Student: The target is Sterile alpha motif domain-containing protein 13 isoform X3.

Target sequence: MLSVDMENKENGSVGVKNSMENGRPPDPADWAVMDVVNYFRTAGFEEQASAFQEQEIDGKSLLLMTRNDVLTGLQLKLGPALKIYEYHVKPLQTKHLKNNSS

Starting binder: SRFYMLLRRLGRRRGVSVRAVGNRYTLEDSYGNEYIVVLVSPSRLRVWEIYKYYPADRIIDALGEAVDRLDLRIIQ

Co-folded model of the target and the binder:
């Protein structure tokens, strides 16, 4: 009786029960384009996140991007591009390689 | 050069030192982070990073502003 009937009184917001934590898959390799875009928005790169959408960069593409792809390939200013690469793209790629190597 | 003088000014405002040897510029912050920039032509440069301890926001911001003001292009 403290379970189903006593659950959230604002029932309208419980429709995301099947989504992953934070609304995206935990492995970046499974991210759709909008998962990538939302990742960079929440990381503080809202202005730059649209470049990932325009280039249709999904998680697998993100994990294959070279440093030059990020620094020159997205038509971003250098400062934001360096931060995106060094603080996000490179760490995500490194973590993915470690998680998937034997 | 205009790049060196601007970069040194923008770096000083942020606690970033800039050293020049020919077309090679070394940027260093108080955390020991170090970036090397080479002007390969009057409008094109190469950048690479030596991270030591912390994010290098001060260096990145100074370099990014200088590059943006002078409309330089990154190559690599």
């Amino acid at each position: 009786m403290l379970s189903v009937d006593m659950e959230n009184k604002e029932n309208g917001s419980v429709g995301v029960k099947n989504s992953m934590e934070n609304g995206r898959p935990p492995d970046p390799a499974d991210w759709a384009v909008m998962d990538v875009v939302n990742y960079f928005r929440t990381a503080g790169f809202e202005e730059q996140a649209s470049a990932f959408q325009e280039q249709e960069i999904d998680g697998k593409s993100l994990l294959l991007m070279t440093r030059n792809d990020v620094l020159t390939g997205l038509q971003l200013k250098l400062g934001p591009a360096l931060k995106i690469y060094e603080y996000h793209v490179k760490p995500l790629q490194t973590k993915h390689l470690k998680n998937n190597s034997s | 050069s205009r790049f060196y003088m601007l970069l040194r000014r923008l770096g000083r405002r942020r606690g970033v030192s800039v050293r020049a040897v020919g077309n090679r510029y070394t940027l260093e912050d108080s955390y020991g982070n170090e970036y090397i920039v080479v002007l390969v032509s009057p409008s094109r440069l190469r950048v690479w990073e030596i991270y030591k301890y912390y994010p290098a926001d001060r260096i990145i911001d100074a370099l990014g502003e200088a590059v943006d003001r002078l409309d330089l292009r990154i190559i690599q």

The structures and binding effects are all predictions, not measurements, and may be mistaken.

What does I60K+D68S do in the first round?

Tutor: Predicted affinity falls sharply, so the starting design remains the template, the best design so far. Both positions are on the binder's helix 2, where Ile60 nestles against target Gly79, Leu82 and Lys83, and Asp68 forms a salt bridge with target Lys77. The variant cannot be placed reliably on the target. A lysine may be unwelcome on that largely nonpolar patch beside Lys83, but the loss of the acid could also matter.

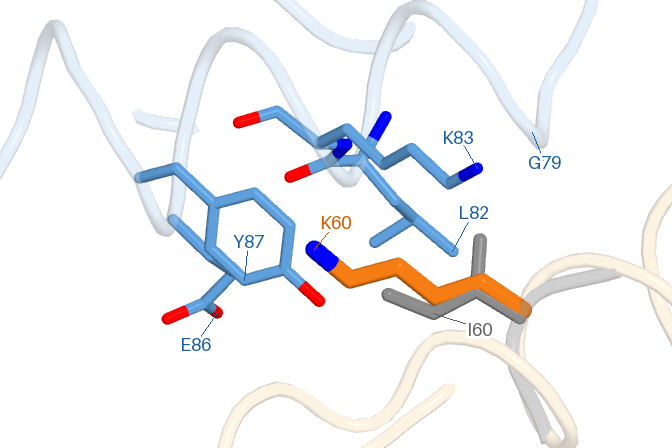
I60K laid onto the earlier design's pose, with the old side chain gray, the new one orange, and target Gly79, Leu82, Lys83, Glu86 and Tyr87 blue. Dashes in these pictures mark polar contacts in a single prediction; the text follows the consensus of the predictions, so the two can differ.

Student: What about G11A+W48E?

Tutor: The pair is predicted to strengthen binding greatly and gives us a new template. On binder strand 4, Trp48 only grazes target Arg67, whereas Glu48 makes a backbone hydrogen bond to it. Binder Lys52 also settles against target Glu86. Position 11, in helix 1, has no lasting target contact before or after. An acid may suit the positive surroundings of Arg67, and alanine may steady the helix, but their contributions cannot be separated here.

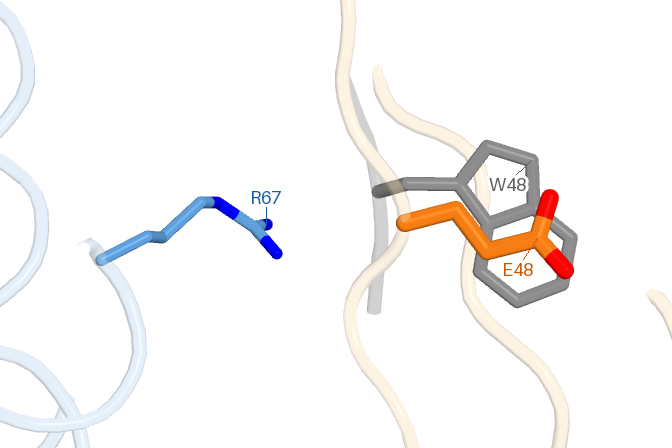
W48E with target Arg67.

Student: And E48D+D68W on that template?

Tutor: Predicted affinity drops steeply, and neither mutation is kept. Binder Asp48 only brushes target Arg67, without the backbone hydrogen bond of Glu48. Binder Asp68 is by now just skimming target Lys77, and Trp68 finds no regular partner. Aspartate keeps the charge but is shorter and generally less suited to strands, which may contribute, as may the bulky tryptophan.

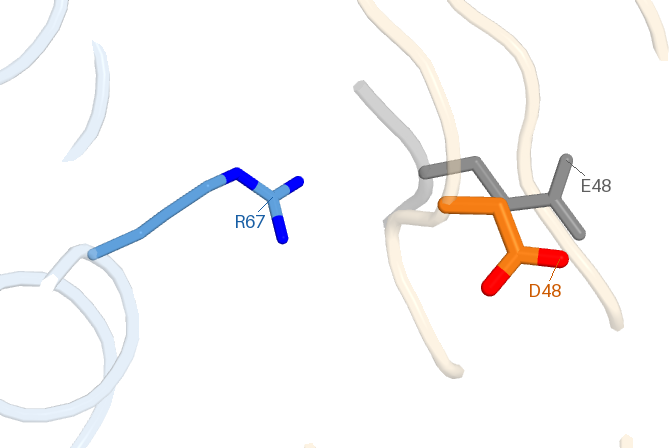
E48D with target Arg67.

Student: How does A56L fare?

Tutor: It is predicted to weaken binding, so Ala56 stays. Either residue in this binder loop makes a backbone hydrogen bond to target Tyr87. Leucine adds contact with target Glu86, and binder Asp68 comes to rest against target Lys77, but binder Tyr35 loses target Leu82. The larger side chain may shift the binder, trading a useful hydrophobic contact for less useful ones.

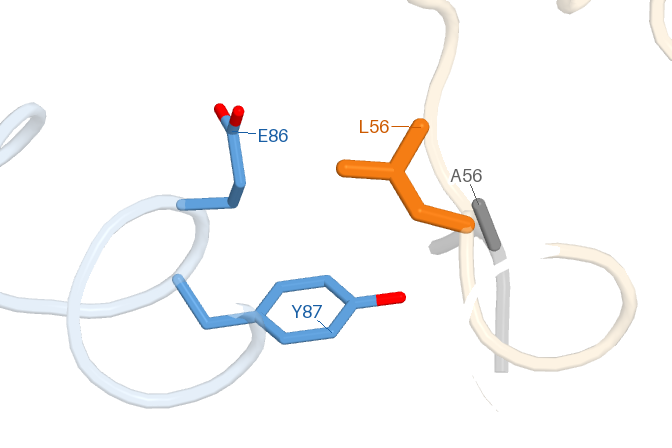
A56L with target Glu86 and Tyr87.

Student: What happens with I50V+I74V?

Tutor: Predicted affinity is about the same, and the template stands. Each mutation removes one methyl group. On binder strand 4, Ile50 rests against target Glu86, which Val50 hardly reaches. In a binder loop, Ile74 touches target Thr72 and Leu78, while Val74 keeps only Leu78. The trimmed contacts seem to contribute little.

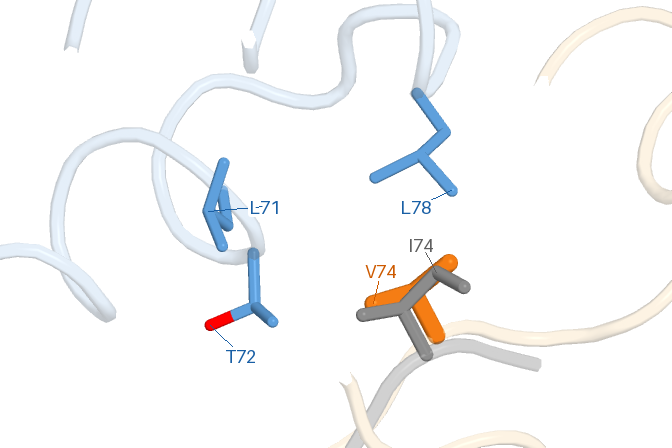
I74V with target Leu71, Thr72 and Leu78.

Student: What does the round with D57A show?

Tutor: A large fall in predicted affinity, so Asp57 is retained. From binder helix 2, it lies against target Tyr87 and hydrogen-bonds to it through both backbone and side chain. With alanine, no dependable bound arrangement emerges. A methyl group cannot accept a hydrogen bond, which suggests that the carboxylate helps anchor the binder.

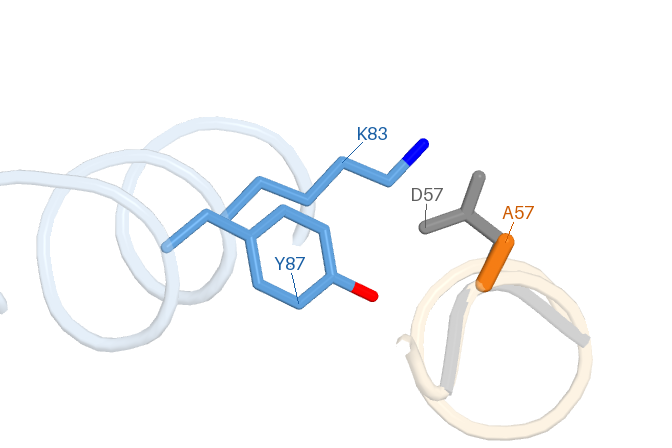
D57A laid onto the earlier design's pose, with target Lys83 and Tyr87.

Student: And I50K?

Tutor: Predicted affinity falls, and the template keeps Ile50. That strand 4 residue lies against target Glu86, but lysine holds no stable contact with the target, despite its opposite charge. Since valine is tolerated, the position may prefer a branched, nonpolar side chain that suits a strand. A nearby acid does not guarantee a salt bridge.

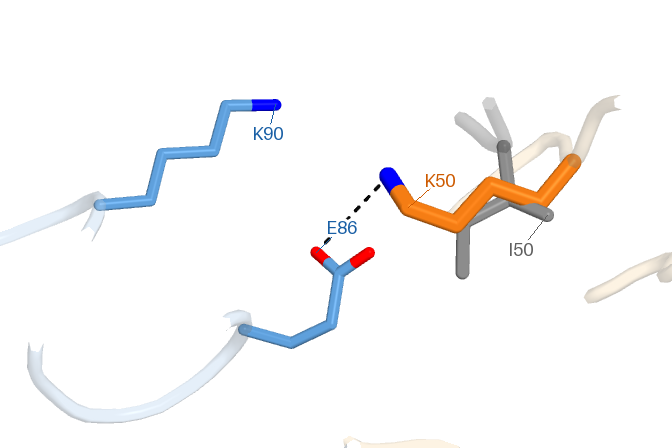
I50K with target Glu86 and Lys90.

Student: What comes of I36A+Y51S?

Tutor: The pair is predicted to weaken binding and is set aside. In this template, neither Ile36 on strand 3 nor Tyr51 on strand 4 consistently touches the target, and their replacements don't either, so the contacts offer no explanation. Two much smaller side chains might leave the binder's sheet less well supported.

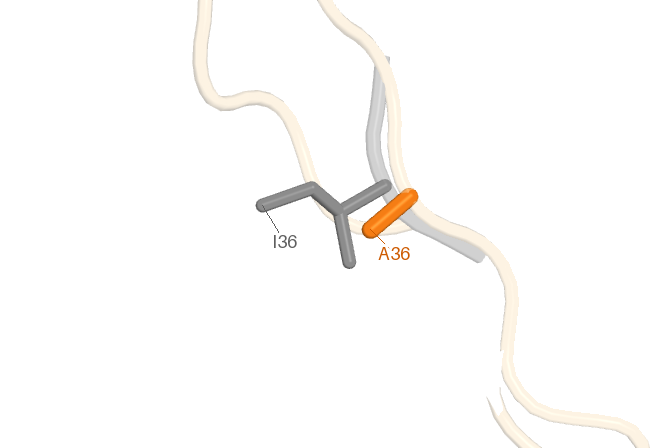
I36A, with no target residue close enough to be drawn.

Student: How about V47I+P55E?

Tutor: Predicted affinity hardly moves, so neither is carried forward. On binder strand 4, Ile47 keeps the backbone hydrogen bond that Val47 makes to target Arg67, though it loses contact with target Leu78. Binder loop position 55 only skims target Tyr87, as proline or glutamate. A backbone bond needs no particular side chain, which may explain the tolerance at 47.

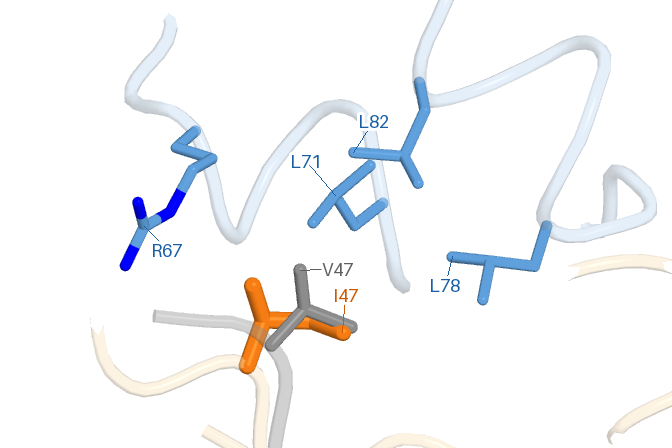
V47I with target Arg67, Leu71, Leu78 and Leu82.

Student: What does Q76Y do?

Tutor: It is predicted to weaken binding greatly, so Gln76 remains. This is the binder's last residue, in a loop, and both glutamine and tyrosine lie against target Asn68. The contacts therefore don't account for the loss. Perhaps a flexible amide suits that polar neighbor better than a bulky ring does.

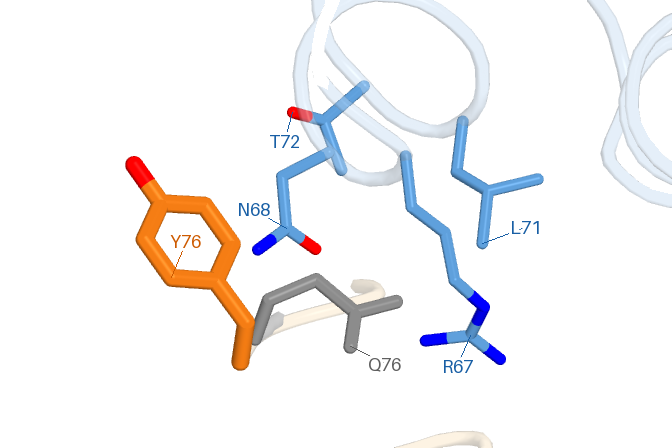
Q76Y with target Arg67, Asn68, Leu71 and Thr72.

Student: And the round with D57L+L63M?

Tutor: Predicted affinity falls a long way, leaving the template unchanged. On binder helix 2, Asp57 hydrogen-bonds to target Tyr87 and Leu63 presses against target Leu78. The variant's placement is too uncertain to assign new contacts. Leucine at 57, like alanine, lacks the carboxylate, which could be enough to explain the result. Methionine's own effect at 63 is unknown.

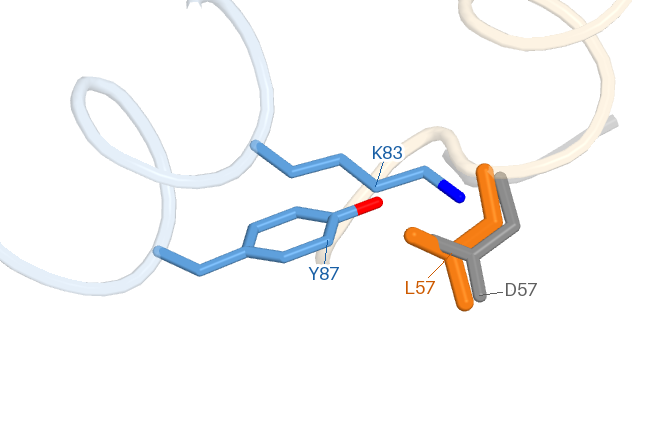
D57L laid onto the earlier design's pose, with target Lys83 and Tyr87.

Student: What about Y35F?

Tutor: Predicted affinity rises, and this variant becomes the template. On binder strand 3, both Tyr35 and Phe35 sit against target Leu82, so the contacts alone don't show why. The only chemical difference is the loss of a hydroxyl. A plausible reading is that a wholly nonpolar ring meets the leucine without the cost of partly burying a polar group.

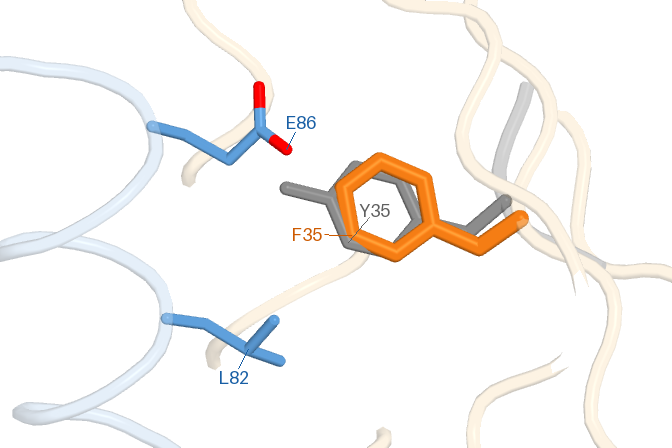
Y35F with target Leu82 and Glu86.

Student: How does I60V+D68A compare with that template?

Tutor: Binding is predicted to be far weaker, and both mutations are dropped. On binder helix 2, Ile60 spans target Gly79, Leu82 and Lys83, while Asp68 has only a glancing contact with target Lys77. No trustworthy complex emerges for the variant. Valine may underfill the patch, but every mutation at 60 comes with one at 68, and every variant altered at 68 fares badly, so neither position can take the blame alone.

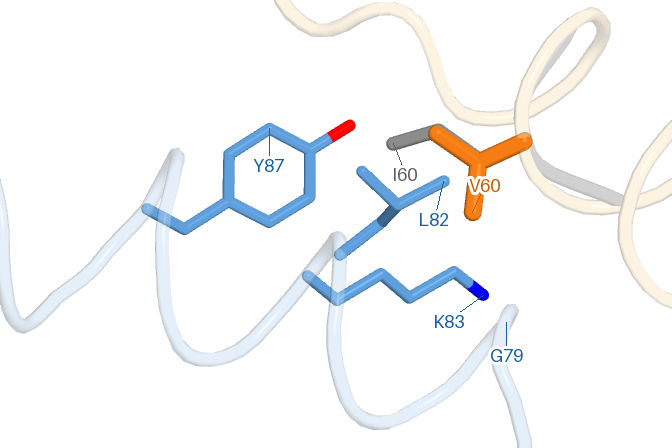
I60V laid onto the earlier design's pose, with target Gly79, Leu82, Lys83 and Tyr87.

Student: And L63S?

Tutor: Predicted affinity plunges, so Leu63 stays. From binder helix 2, it makes a hydrophobic contact with target Leu78, whereas the serine variant has no well-defined position on the target. Small, polar serine probably cannot cover that leucine, and it may also make the helix less stable.

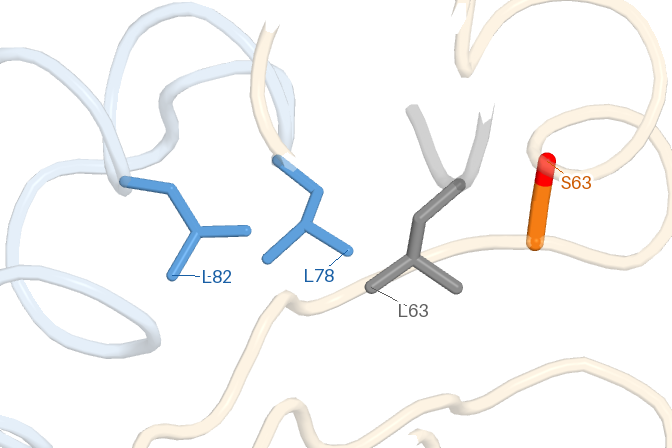
L63S laid onto the earlier design's pose, with target Leu78 and Leu82.

Student: What follows from L45I+K52L?

Tutor: There is little change in predicted affinity, and the template holds. Position 45 on binder strand 4 has no persistent target contact with either side chain. In the following loop, Lys52 lies against target Glu86 and Tyr87, which Leu52 merely brushes, while binder Pro55 gains contact with Tyr87. That gain may offset the loss, or the lysine's contacts may matter little.

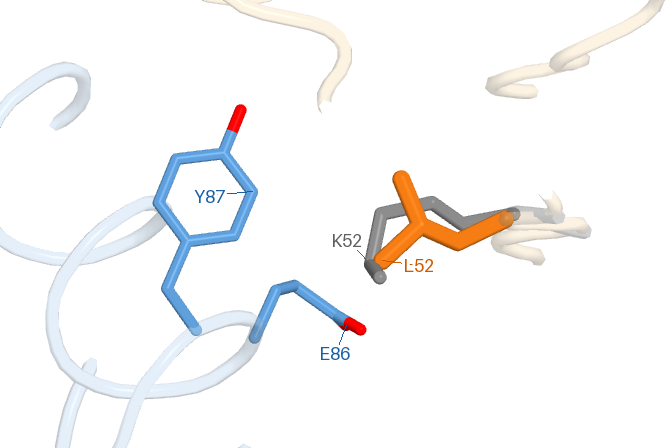
K52L with target Glu86 and Tyr87.

Student: What about I74V+I75V?

Tutor: Predicted affinity stays roughly level, so both isoleucines remain in this binder loop. Val74 again keeps target Leu78 and gives up target Thr72, while position 75 scarcely reaches Thr72 either way. Binder Lys52 gains a salt bridge with target Glu86, with no evident net benefit. The loop appears to accept slightly smaller nonpolar residues.

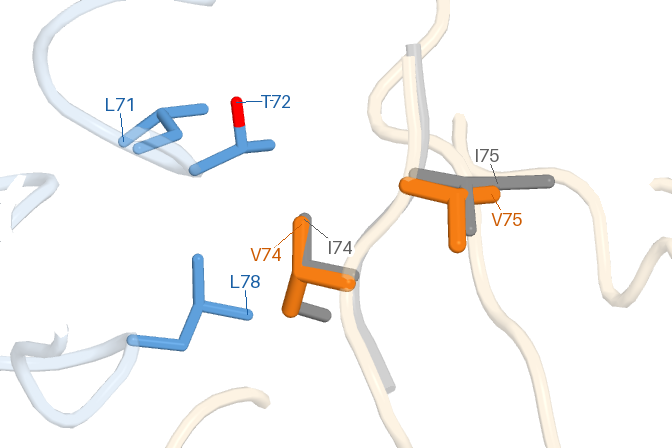
I74V+I75V with target Leu71, Thr72 and Leu78.

Student: And I50V by itself?

Tutor: It leaves predicted affinity essentially unchanged and is not adopted. On binder strand 4, Val50 lies against target Arg67 and Glu86, as Ile50 does in this template. The backbone hydrogen bonds from binder Val47 and Glu48 to Arg67 disappear, however. They seem dispensable here, which cautions against crediting the gain from G11A+W48E to the Glu48 bond alone.

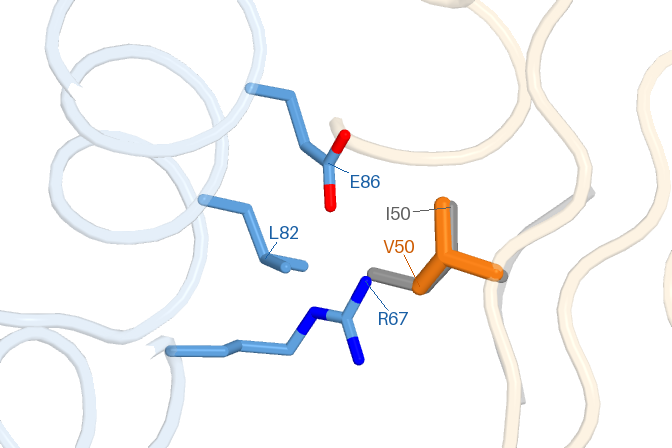
I50V with target Arg67, Leu82 and Glu86.

Student: Which design comes out best overall?

Tutor: The template carrying G11A+Y35F+W48E. It is predicted to bind far more strongly than the starting design, and its interface is modelled with confidence.

Its sequence is: SRFYMLLRRLARRRGVSVRAVGNRYTLEDSYGNEFIVVLVSPSRLRVEEIYKYYPADRIIDALGEAVDRLDLRIIQ

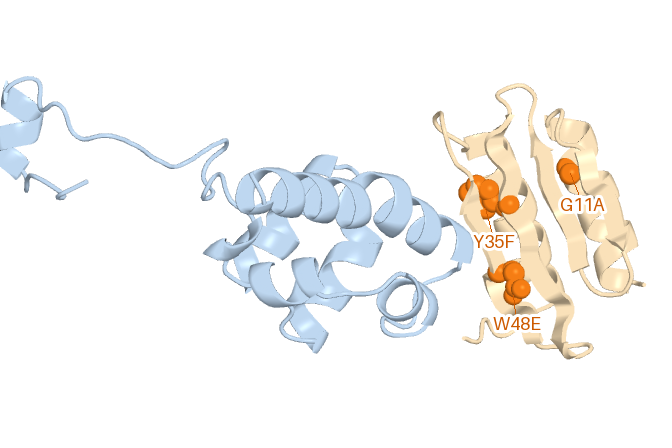
The whole final complex, with the target pale blue, the binder pale orange and the side chains that differ from the start as orange spheres.

Student: So what does this target want from a binder?

Tutor: The predictions favor nonpolar cover for the helical surface around target Leu78, Gly79 and Leu82. Binder Ile60, Leu63 and Val67 supply it from helix 2, joined by Phe35 and Ile74. Single mutations support leucine over serine at 63 and phenylalanine over tyrosine at 35, while the case for isoleucine at 60 rests on its contacts and on paired mutations.

Around that patch, they favor polar partners, most clearly binder Asp57 for target Tyr87 and binder Gln76 beside target Asn68. Binder Asp61 forms a salt bridge with target Lys83, though no round tests it. Binder Glu48, near target Arg67, is favored together with Ala11. Elsewhere on the binder, position 56 does better small, and isoleucine or valine serves at 47, 50 and 74.

The predictions argue against a nonpolar residue at binder position 57, a small polar one at 63, lysine at 50, and added bulk at 56 or 76. They also advise care in replacing Ile60 or Asp68, and in shrinking Ile36 and Tyr51 together, since even residues with little target contact may help hold the binding surface in shape.